Client: My target is a DUF1492 domain-containing protein: MSEDKFQENKKFLKRYKPFLRQLKRLEERLYQLDDRIESTHSARITGMPGGGIPRGLNDELGQREELEQRINNLLMESRTIKHEILSTLDHLDNPNQANVLELFFINDMDLYTISENLDYSFRQANRLYKEGILNVIPMS
The starting design is an 84-residue minibinder: MPVTAAERRRGRRVLREMIRNGEPPTPAQVRFIQRLLEKLGGRRFARKVRRARTADEFMDLIWEIEEENGIDLSWLFDEDEDDQ

A model of the two together, with the target as the first chain:
Amino acid sequence: MSEDKFQENKKFLKRYKPFLRQLKRLEERLYQLDDRIESTHSARITGMPGGGIPRGLNDELGQREELEQRINNLLMESRTIKHEILSTLDHLDNPNQANVLELFFINDMDLYTISENLDYSFRQANRLYKEGILNVIPMS
Amino acid sequence: MPVTAAERRRGRRVLREMIRNGEPPTPAQVRFIQRLLEKLGGRRFARKVRRARTADEFMDLIWEIEEENGIDLSWLFDEDEDDQ
Repeated sequence: MSEDKFQENKKFLKRYKPFLRQLKRLEERLYQLDDRIESTHSARITGMPGGGIPRGLNDELGQREELEQRINNLLMESRTIKHEILSTLDHLDNPNQANVLELFFINDMDLYTISENLDYSFRQANRLYKEGILNVIPMS
Repeated sequence: MPVTAAERRRGRRVLREMIRNGEPPTPAQVRFIQRLLEKLGGRRFARKVRRARTADEFMDLIWEIEEENGIDLSWLFDEDEDDQ
């Protein structure tokens, strides 16, 4: 009964985290690609006489453009979900619960980091998390 | 079989690493936490414990075991020095 409500509310709140985690993976791939381009880049490669794009560099720049487009598309798809969750959290009576839930579900912060940042014990942060989820009234 | 002091310490450490890492836990971490939670939850939770793989699923199980068995498992997450 209350377990069913808890899991339903948690499922609603969890709708954003998959997009955020995919975004983080794509941004890491972009960082690694930029690092690889920087480490292998030289003026002589880009300035080769006779034309012709250096092998590897043209492929990497194309991959970079594709990654940026995928990141932008992902952000746009997730925007409505993020706003629904933030609006729902704004209606919680307990602002400490809302703060913990936002850090966890929107910012993808783990509960130990949340407790450290907010100067709570882990027990306190976990209680705010669990009670906050129970108190959510999903807007959709 | 009761949970030993060494198992409690390792359980806290492994669970913390799973939670803070944010990445999929290793098979060894999964196996250890599953065995620990089987001891704490008993036969009632054996199926759910065997199916759990992620830190989030383990956190939910710990909370459910606390609720269903009426026990305090907060020691799994940190040691409250004021409770000594």
How does it sit?

Consultant: All structures and outcomes here come from computation, not measurement. On the binder's fourth helix, Asp56 and Asp60 pair with target lysines, Met59 meets target Phe122, and Trp63 lies against target Phe6 and Lys130. Its first helix covers target Tyr112, while a loop reaches target Phe122 and Arg123.

Client: Would D60V with E66M make the binder better?

Consultant: Probably not; it looks worse, with no reliable placement. Valine cannot keep Asp60's salt bridge to target Lys10, while Glu66 has no steady contact to lose. Either mutation could be responsible.

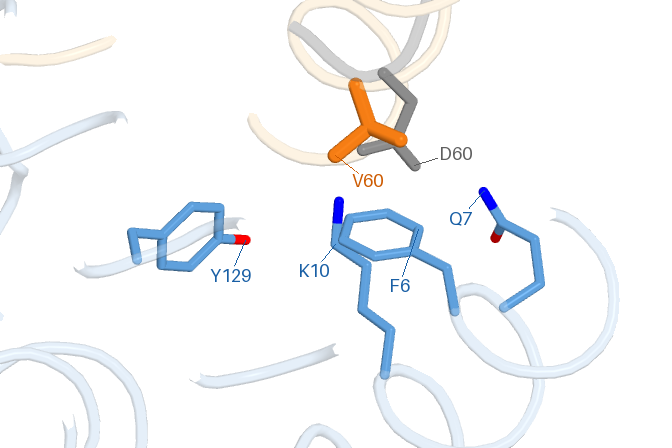
D60V overlaid on the earlier pose, old side chain gray and new orange, with target Phe6, Lys10 and Tyr129 in blue. These views use one predicted model apiece and draw its polar contacts as dashes; the discussion ignores those that don't recur across predictions.

Client: What consequence does M59I have?

Consultant: Predicted binding becomes weaker, and the pose uncertain. Branched isoleucine may fit target Phe122 less easily than flexible methionine in this setting.

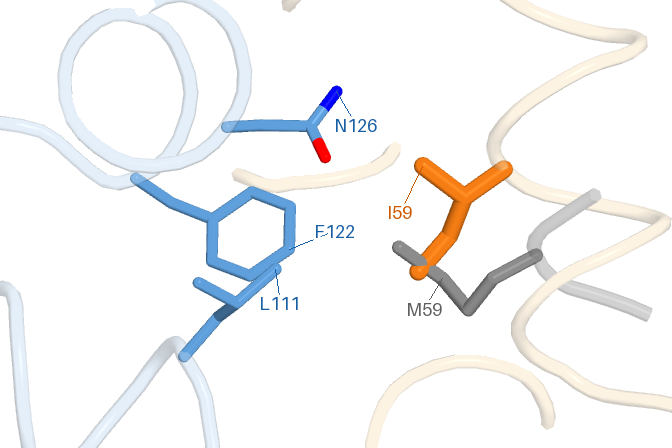
M59I beside target Leu111, Phe122 and Asn126.

Client: Does E67L with S74A weaken or strengthen the grip?

Consultant: It strengthens the predicted grip, making this variant the current lead. In the loop, Ala74 gives up serine's hydrogen bond to target Arg123 but still rests against it. Position 67 has no steady contact before or after, so the contacts leave the gain unexplained.

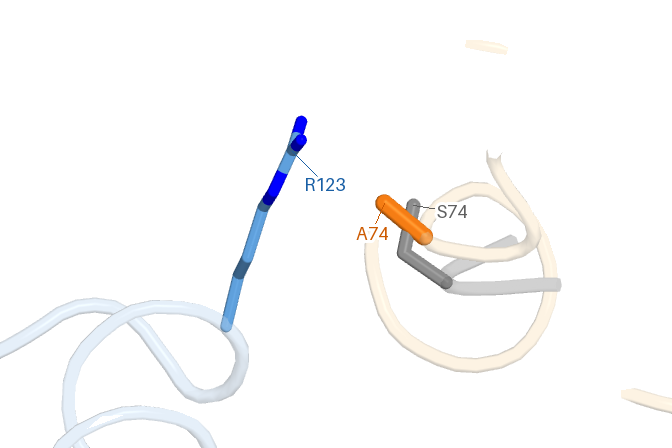
S74A beside target Arg123.

Client: Would R16D, D72P and F77M improve that lead?

Consultant: Probably not; it looks far worse, without a dependable pose. Proline removes Asp72's salt bridge to target Arg123, and the other mutations alter side chains touching target Tyr112 and Phe122. Their effects cannot be separated.

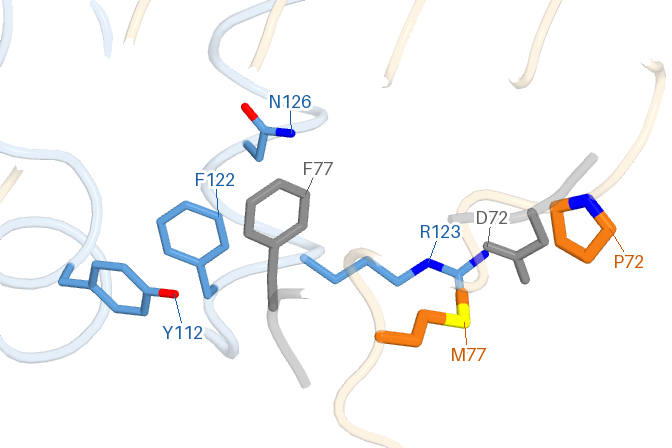
F77M and D72P overlaid on the earlier pose, near target Phe122 and Arg123.

Client: What does D56I do to binding?

Consultant: Modelled binding becomes much weaker, with no clear placement. Asp56 pairs with target Lys10 and Lys14, an attraction that isoleucine cannot supply and this pose may depend on.

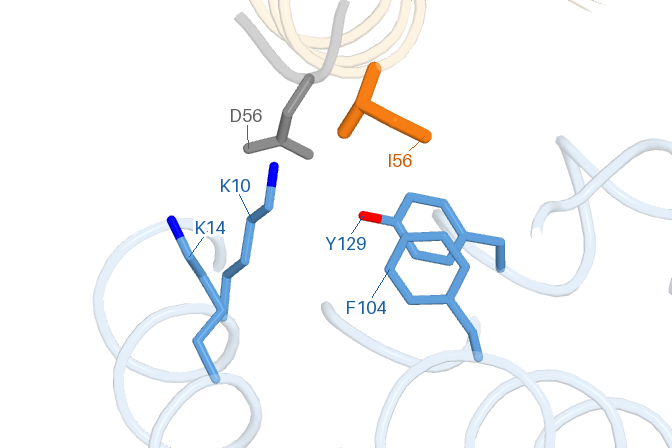
D56I with target Lys10, Lys14 and Phe104.

Client: Does W63N loosen or tighten the hold?

Consultant: It is predicted to loosen it. Asparagine keeps contact with target Lys130 and hydrogen-bonds to target Asn126, but loses tryptophan's packing against target Phe6. New contacts from the binder's Leu67 and Asp78 apparently fail to compensate.

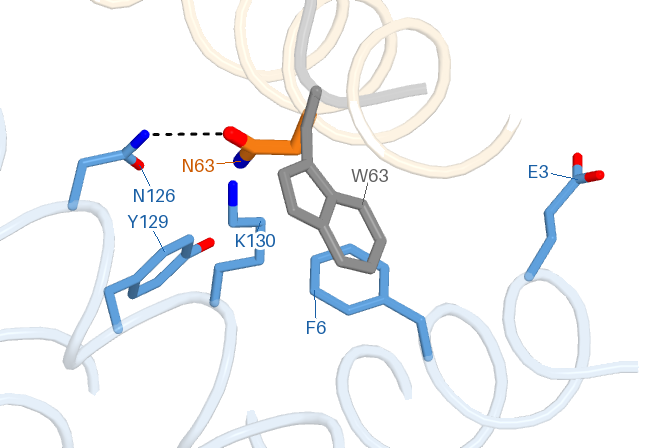
W63N among target Phe6, Asn126 and Lys130.

Client: Would E66N help?

Consultant: Probably not; it looks far worse, and the pose becomes unreliable. Glu66, on the binder's fourth helix, has no steady target partner in the current lead, so direct contacts don't explain this.

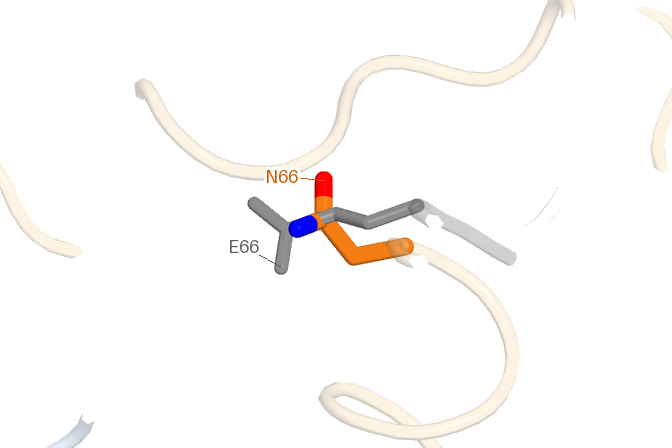
E66N overlaid on the earlier pose, with no target residue close enough to draw.

Client: What follows from combining R20K, M59I and W63N?

Consultant: Predicted binding becomes stronger, and all three carry forward. Lys20 keeps target Tyr112 but loses arginine's salt bridge to target Glu116. Ile59 meets target Phe122, and Asn63 hydrogen-bonds to target Asn126.

The pose shifts: the binder's Ile19, Asp60 and Glu64 gain target Phe122, Tyr129 and Phe6 respectively, while its Arg16 and Asp72 lose contacts. M59I and W63N each hurt alone, so their value seems to depend on their surroundings.

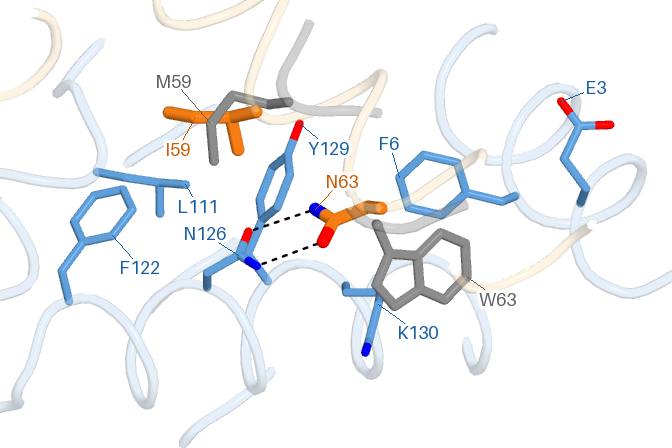
W63N and M59I with target Phe6, Phe122 and Asn126.

Client: Do K48M, D60E and E64Y weaken or strengthen the grip?

Consultant: They weaken the modelled grip. Met48, on the third helix, loses lysine's salt bridge to target Glu3. Tyr64 reaches that glutamate but abandons target Phe6, Gln7 and Lys10. Glu60 keeps its bonds to target Lys10 and Tyr129, so the other mutations are likelier causes, though neither is isolated.

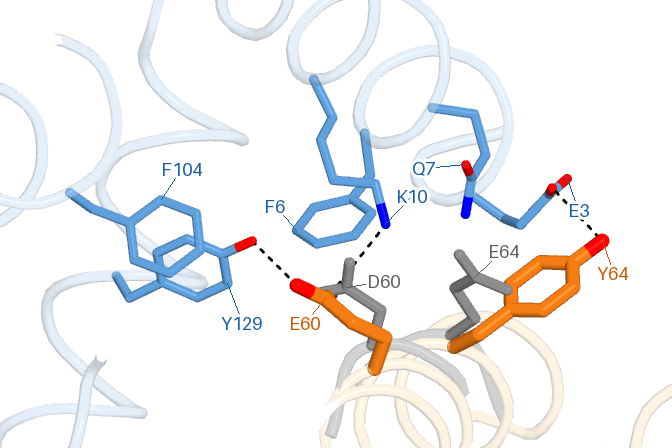
D60E and E64Y with target Glu3, Lys10 and Tyr129.

Client: Would the reversal K20R make the binder better?

Consultant: Probably not; it looks unchanged, so Lys20 stays. Both long, positive side chains lie against target Tyr112. This suggests R20K contributes little to the earlier three-mutation gain.

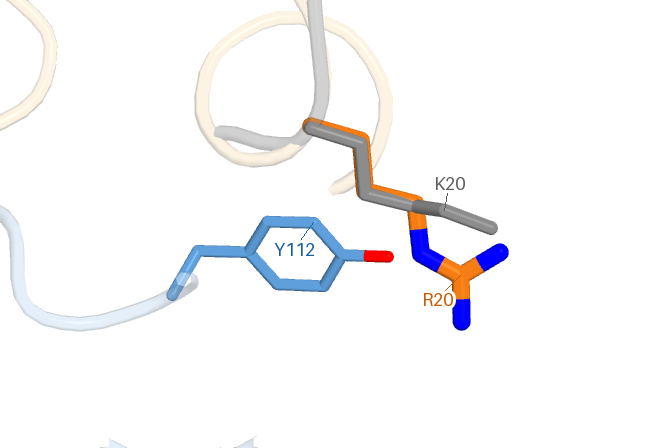
K20R beside target Tyr112.

Client: What consequence do D56W and D78Q have?

Consultant: Binding is expected to weaken. Asp56 now only grazes target Phe104, whereas tryptophan covers target Phe104, Leu111 and Tyr129. However, Gln78 trades the loop's salt bridge to target Arg123 for a hydrogen bond, and the binder's Asp60 and Leu67 lose some packing. Those losses may outweigh the added surface.

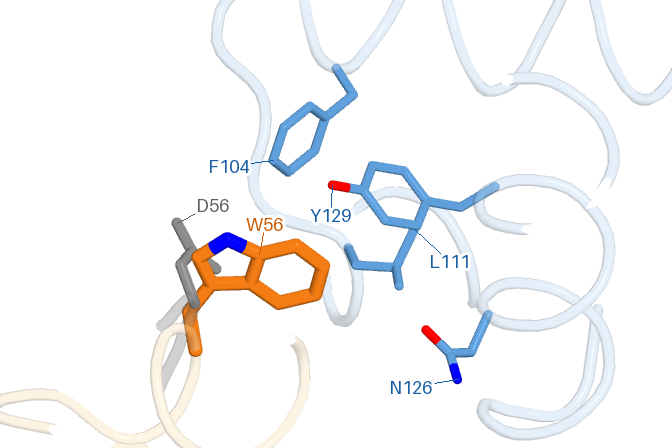
D56W among target Phe104, Leu111 and Tyr129.

Client: Does E64N loosen or tighten the hold?

Consultant: It greatly loosens the predicted hold. The shorter, neutral asparagine still touches target Phe6 but loses glutamate's hydrogen bond to target Gln7 and salt bridge to target Lys10. Those bonds appear to matter more than relieving repulsion from target Glu3.

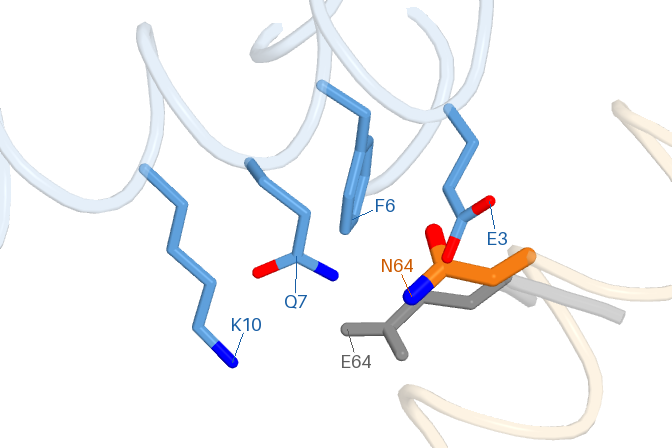
E64N with target Glu3, Phe6, Gln7 and Lys10.

Client: Would R44K with L67E be an improvement?

Consultant: Probably not; it looks far worse, with no trustworthy pose. In the current lead, loop residue Arg44 pairs with target Glu3, and Leu67 nestles against target Glu3, Phe6 and Leu134. Glutamate would bring negative charge to that partly greasy, partly acidic patch, though R44K may also contribute.

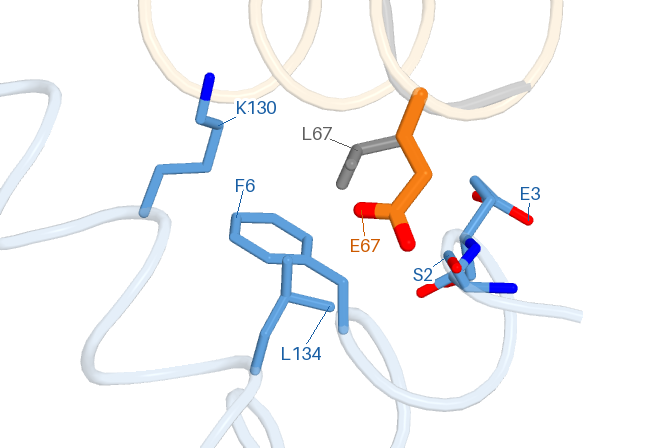
L67E overlaid on the earlier pose, near target Glu3, Phe6 and Leu134.

Client: How does E68G affect binding?

Consultant: Computed binding becomes stronger, and this variant becomes the current lead. Glu68, on the fourth helix, presses against the similarly charged target Glu3; glycine only brushes it, plausibly easing repulsion. The binder's Glu64 also escapes that charge, while its Asn63 gains target Phe6 and its Leu67 gains target Ser2.

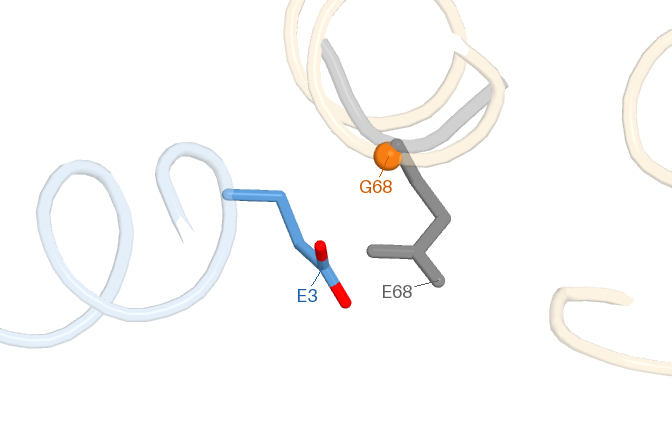
E68G beside target Glu3.

Client: Does L67W weaken or strengthen the grip?

Consultant: It sharply weakens the predicted grip. Tryptophan retains target Ser2 and Leu134 but loses target Glu3 and Phe6, and the binder's Asn63 loses that phenylalanine too. The ring seems too bulky for the space leucine fills.

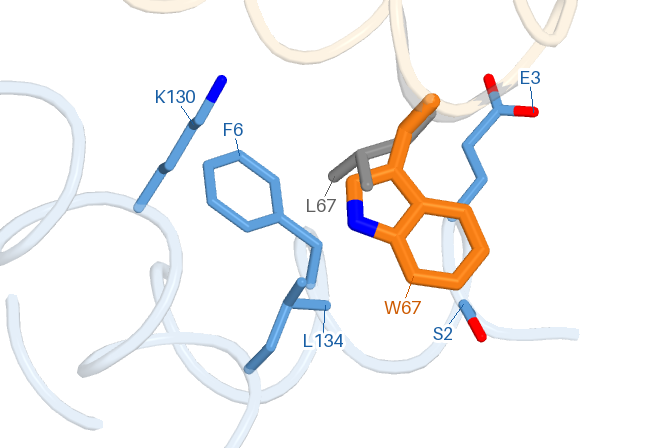
L67W among target Ser2, Phe6 and Leu134.

Client: Would F77T make the binder better?

Consultant: Probably not; it looks far worse. The loop's Phe77 spans target Phe122, Arg123 and Asn126, while threonine reaches only the first. A new hydrogen bond from the binder's Glu79 to the target backbone seems a poor substitute for that broad aromatic face.

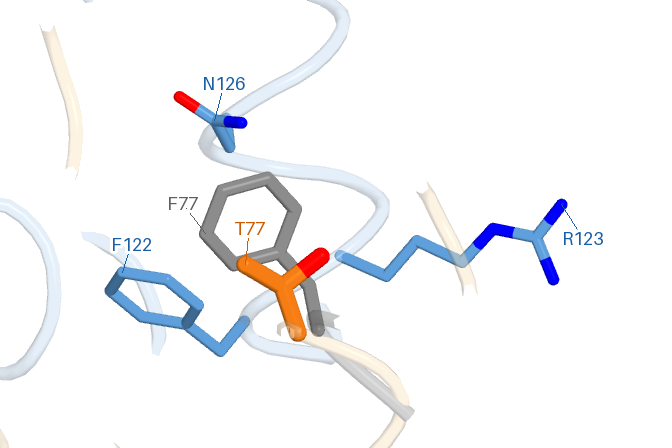
F77T with target Phe122, Arg123 and Asn126.

Client: What happens with G68Y, A74S and F77Q together?

Consultant: Predicted binding becomes much weaker, and placement is uncertain. Glutamine removes the same aromatic ring, tyrosine adds bulk near target Glu3, and serine restores a hydroxyl beside target Arg123. Losing the ring is a plausible cause, but it isn't isolated here.

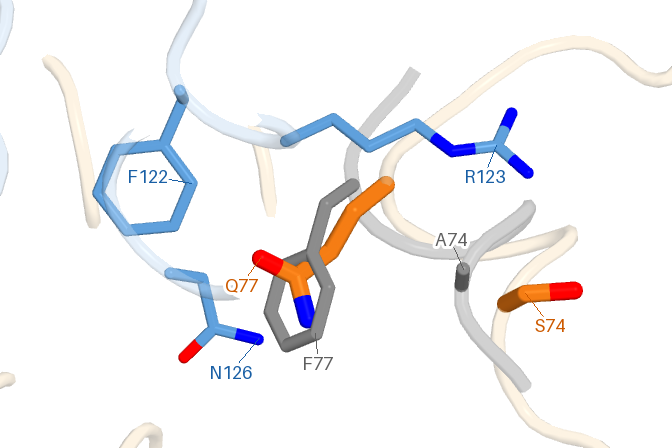
F77Q and A74S overlaid on the earlier pose, near target Phe122, Arg123 and Asn126.

Client: Do K20V and N63V loosen or tighten the hold?

Consultant: They loosen the modelled hold. Val20 still touches target Tyr112, and Val63 keeps target Phe6 and Lys130 but cannot hydrogen-bond to target Asn126. That missing bond may explain the decline, although K20V could share responsibility.

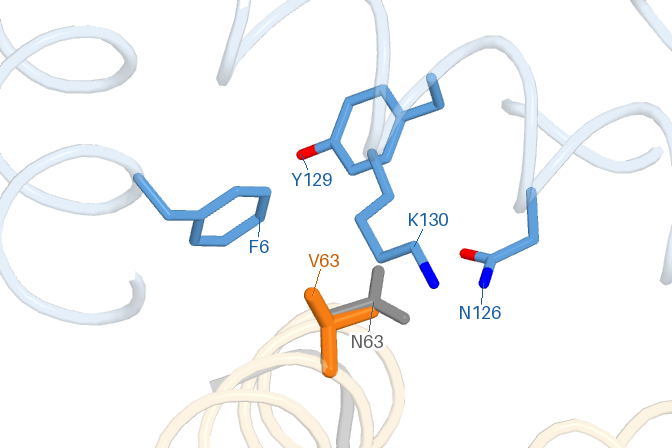
N63V among target Phe6, Asn126 and Lys130.

Client: Which design comes out best overall?

Consultant: The one carrying R20K, M59I, W63N, E67L, E68G and S74A: MPVTAAERRRGRRVLREMIKNGEPPTPAQVRFIQRLLEKLGGRRFARKVRRARTADEFIDLINEIELGNGIDLAWLFDEDEDDQ
It is predicted to bind far better than the start, with a confidently modelled interface.

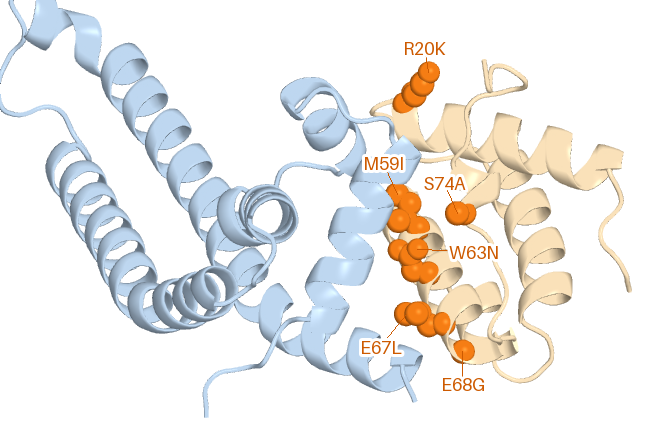
The final complex, target pale blue and binder pale orange, with changed side chains as orange spheres.

Client: So what does this target want from a binder?

Consultant: The predictions favor a fourth helix mixing polar bonds with moderately sized hydrophobic groups. Acidic Asp60 and Glu64 pair with target Lys10, Asn63 hydrogen-bonds to target Asn126, Ile59 meets target Phe122, and Leu67 fits against target Phe6 and Leu134. Glu66 ends up paired with target Lys130.

In the binder's loop, they favor aromatic Phe77 across target Phe122 and Arg123, with small Ala74 and acidic Asp78 beside that arginine. The binder's Ile19 and Lys20 cover target Tyr112, with arginine serving equally at 20, and its Arg44 complements target Glu3.

They argue against crowding target Glu3 with more negative charge, putting a bulky ring at binder position 67, or losing the acid at 64 or the ring at 77. Mutations that look unfavorable alone may still help together when the pose shifts.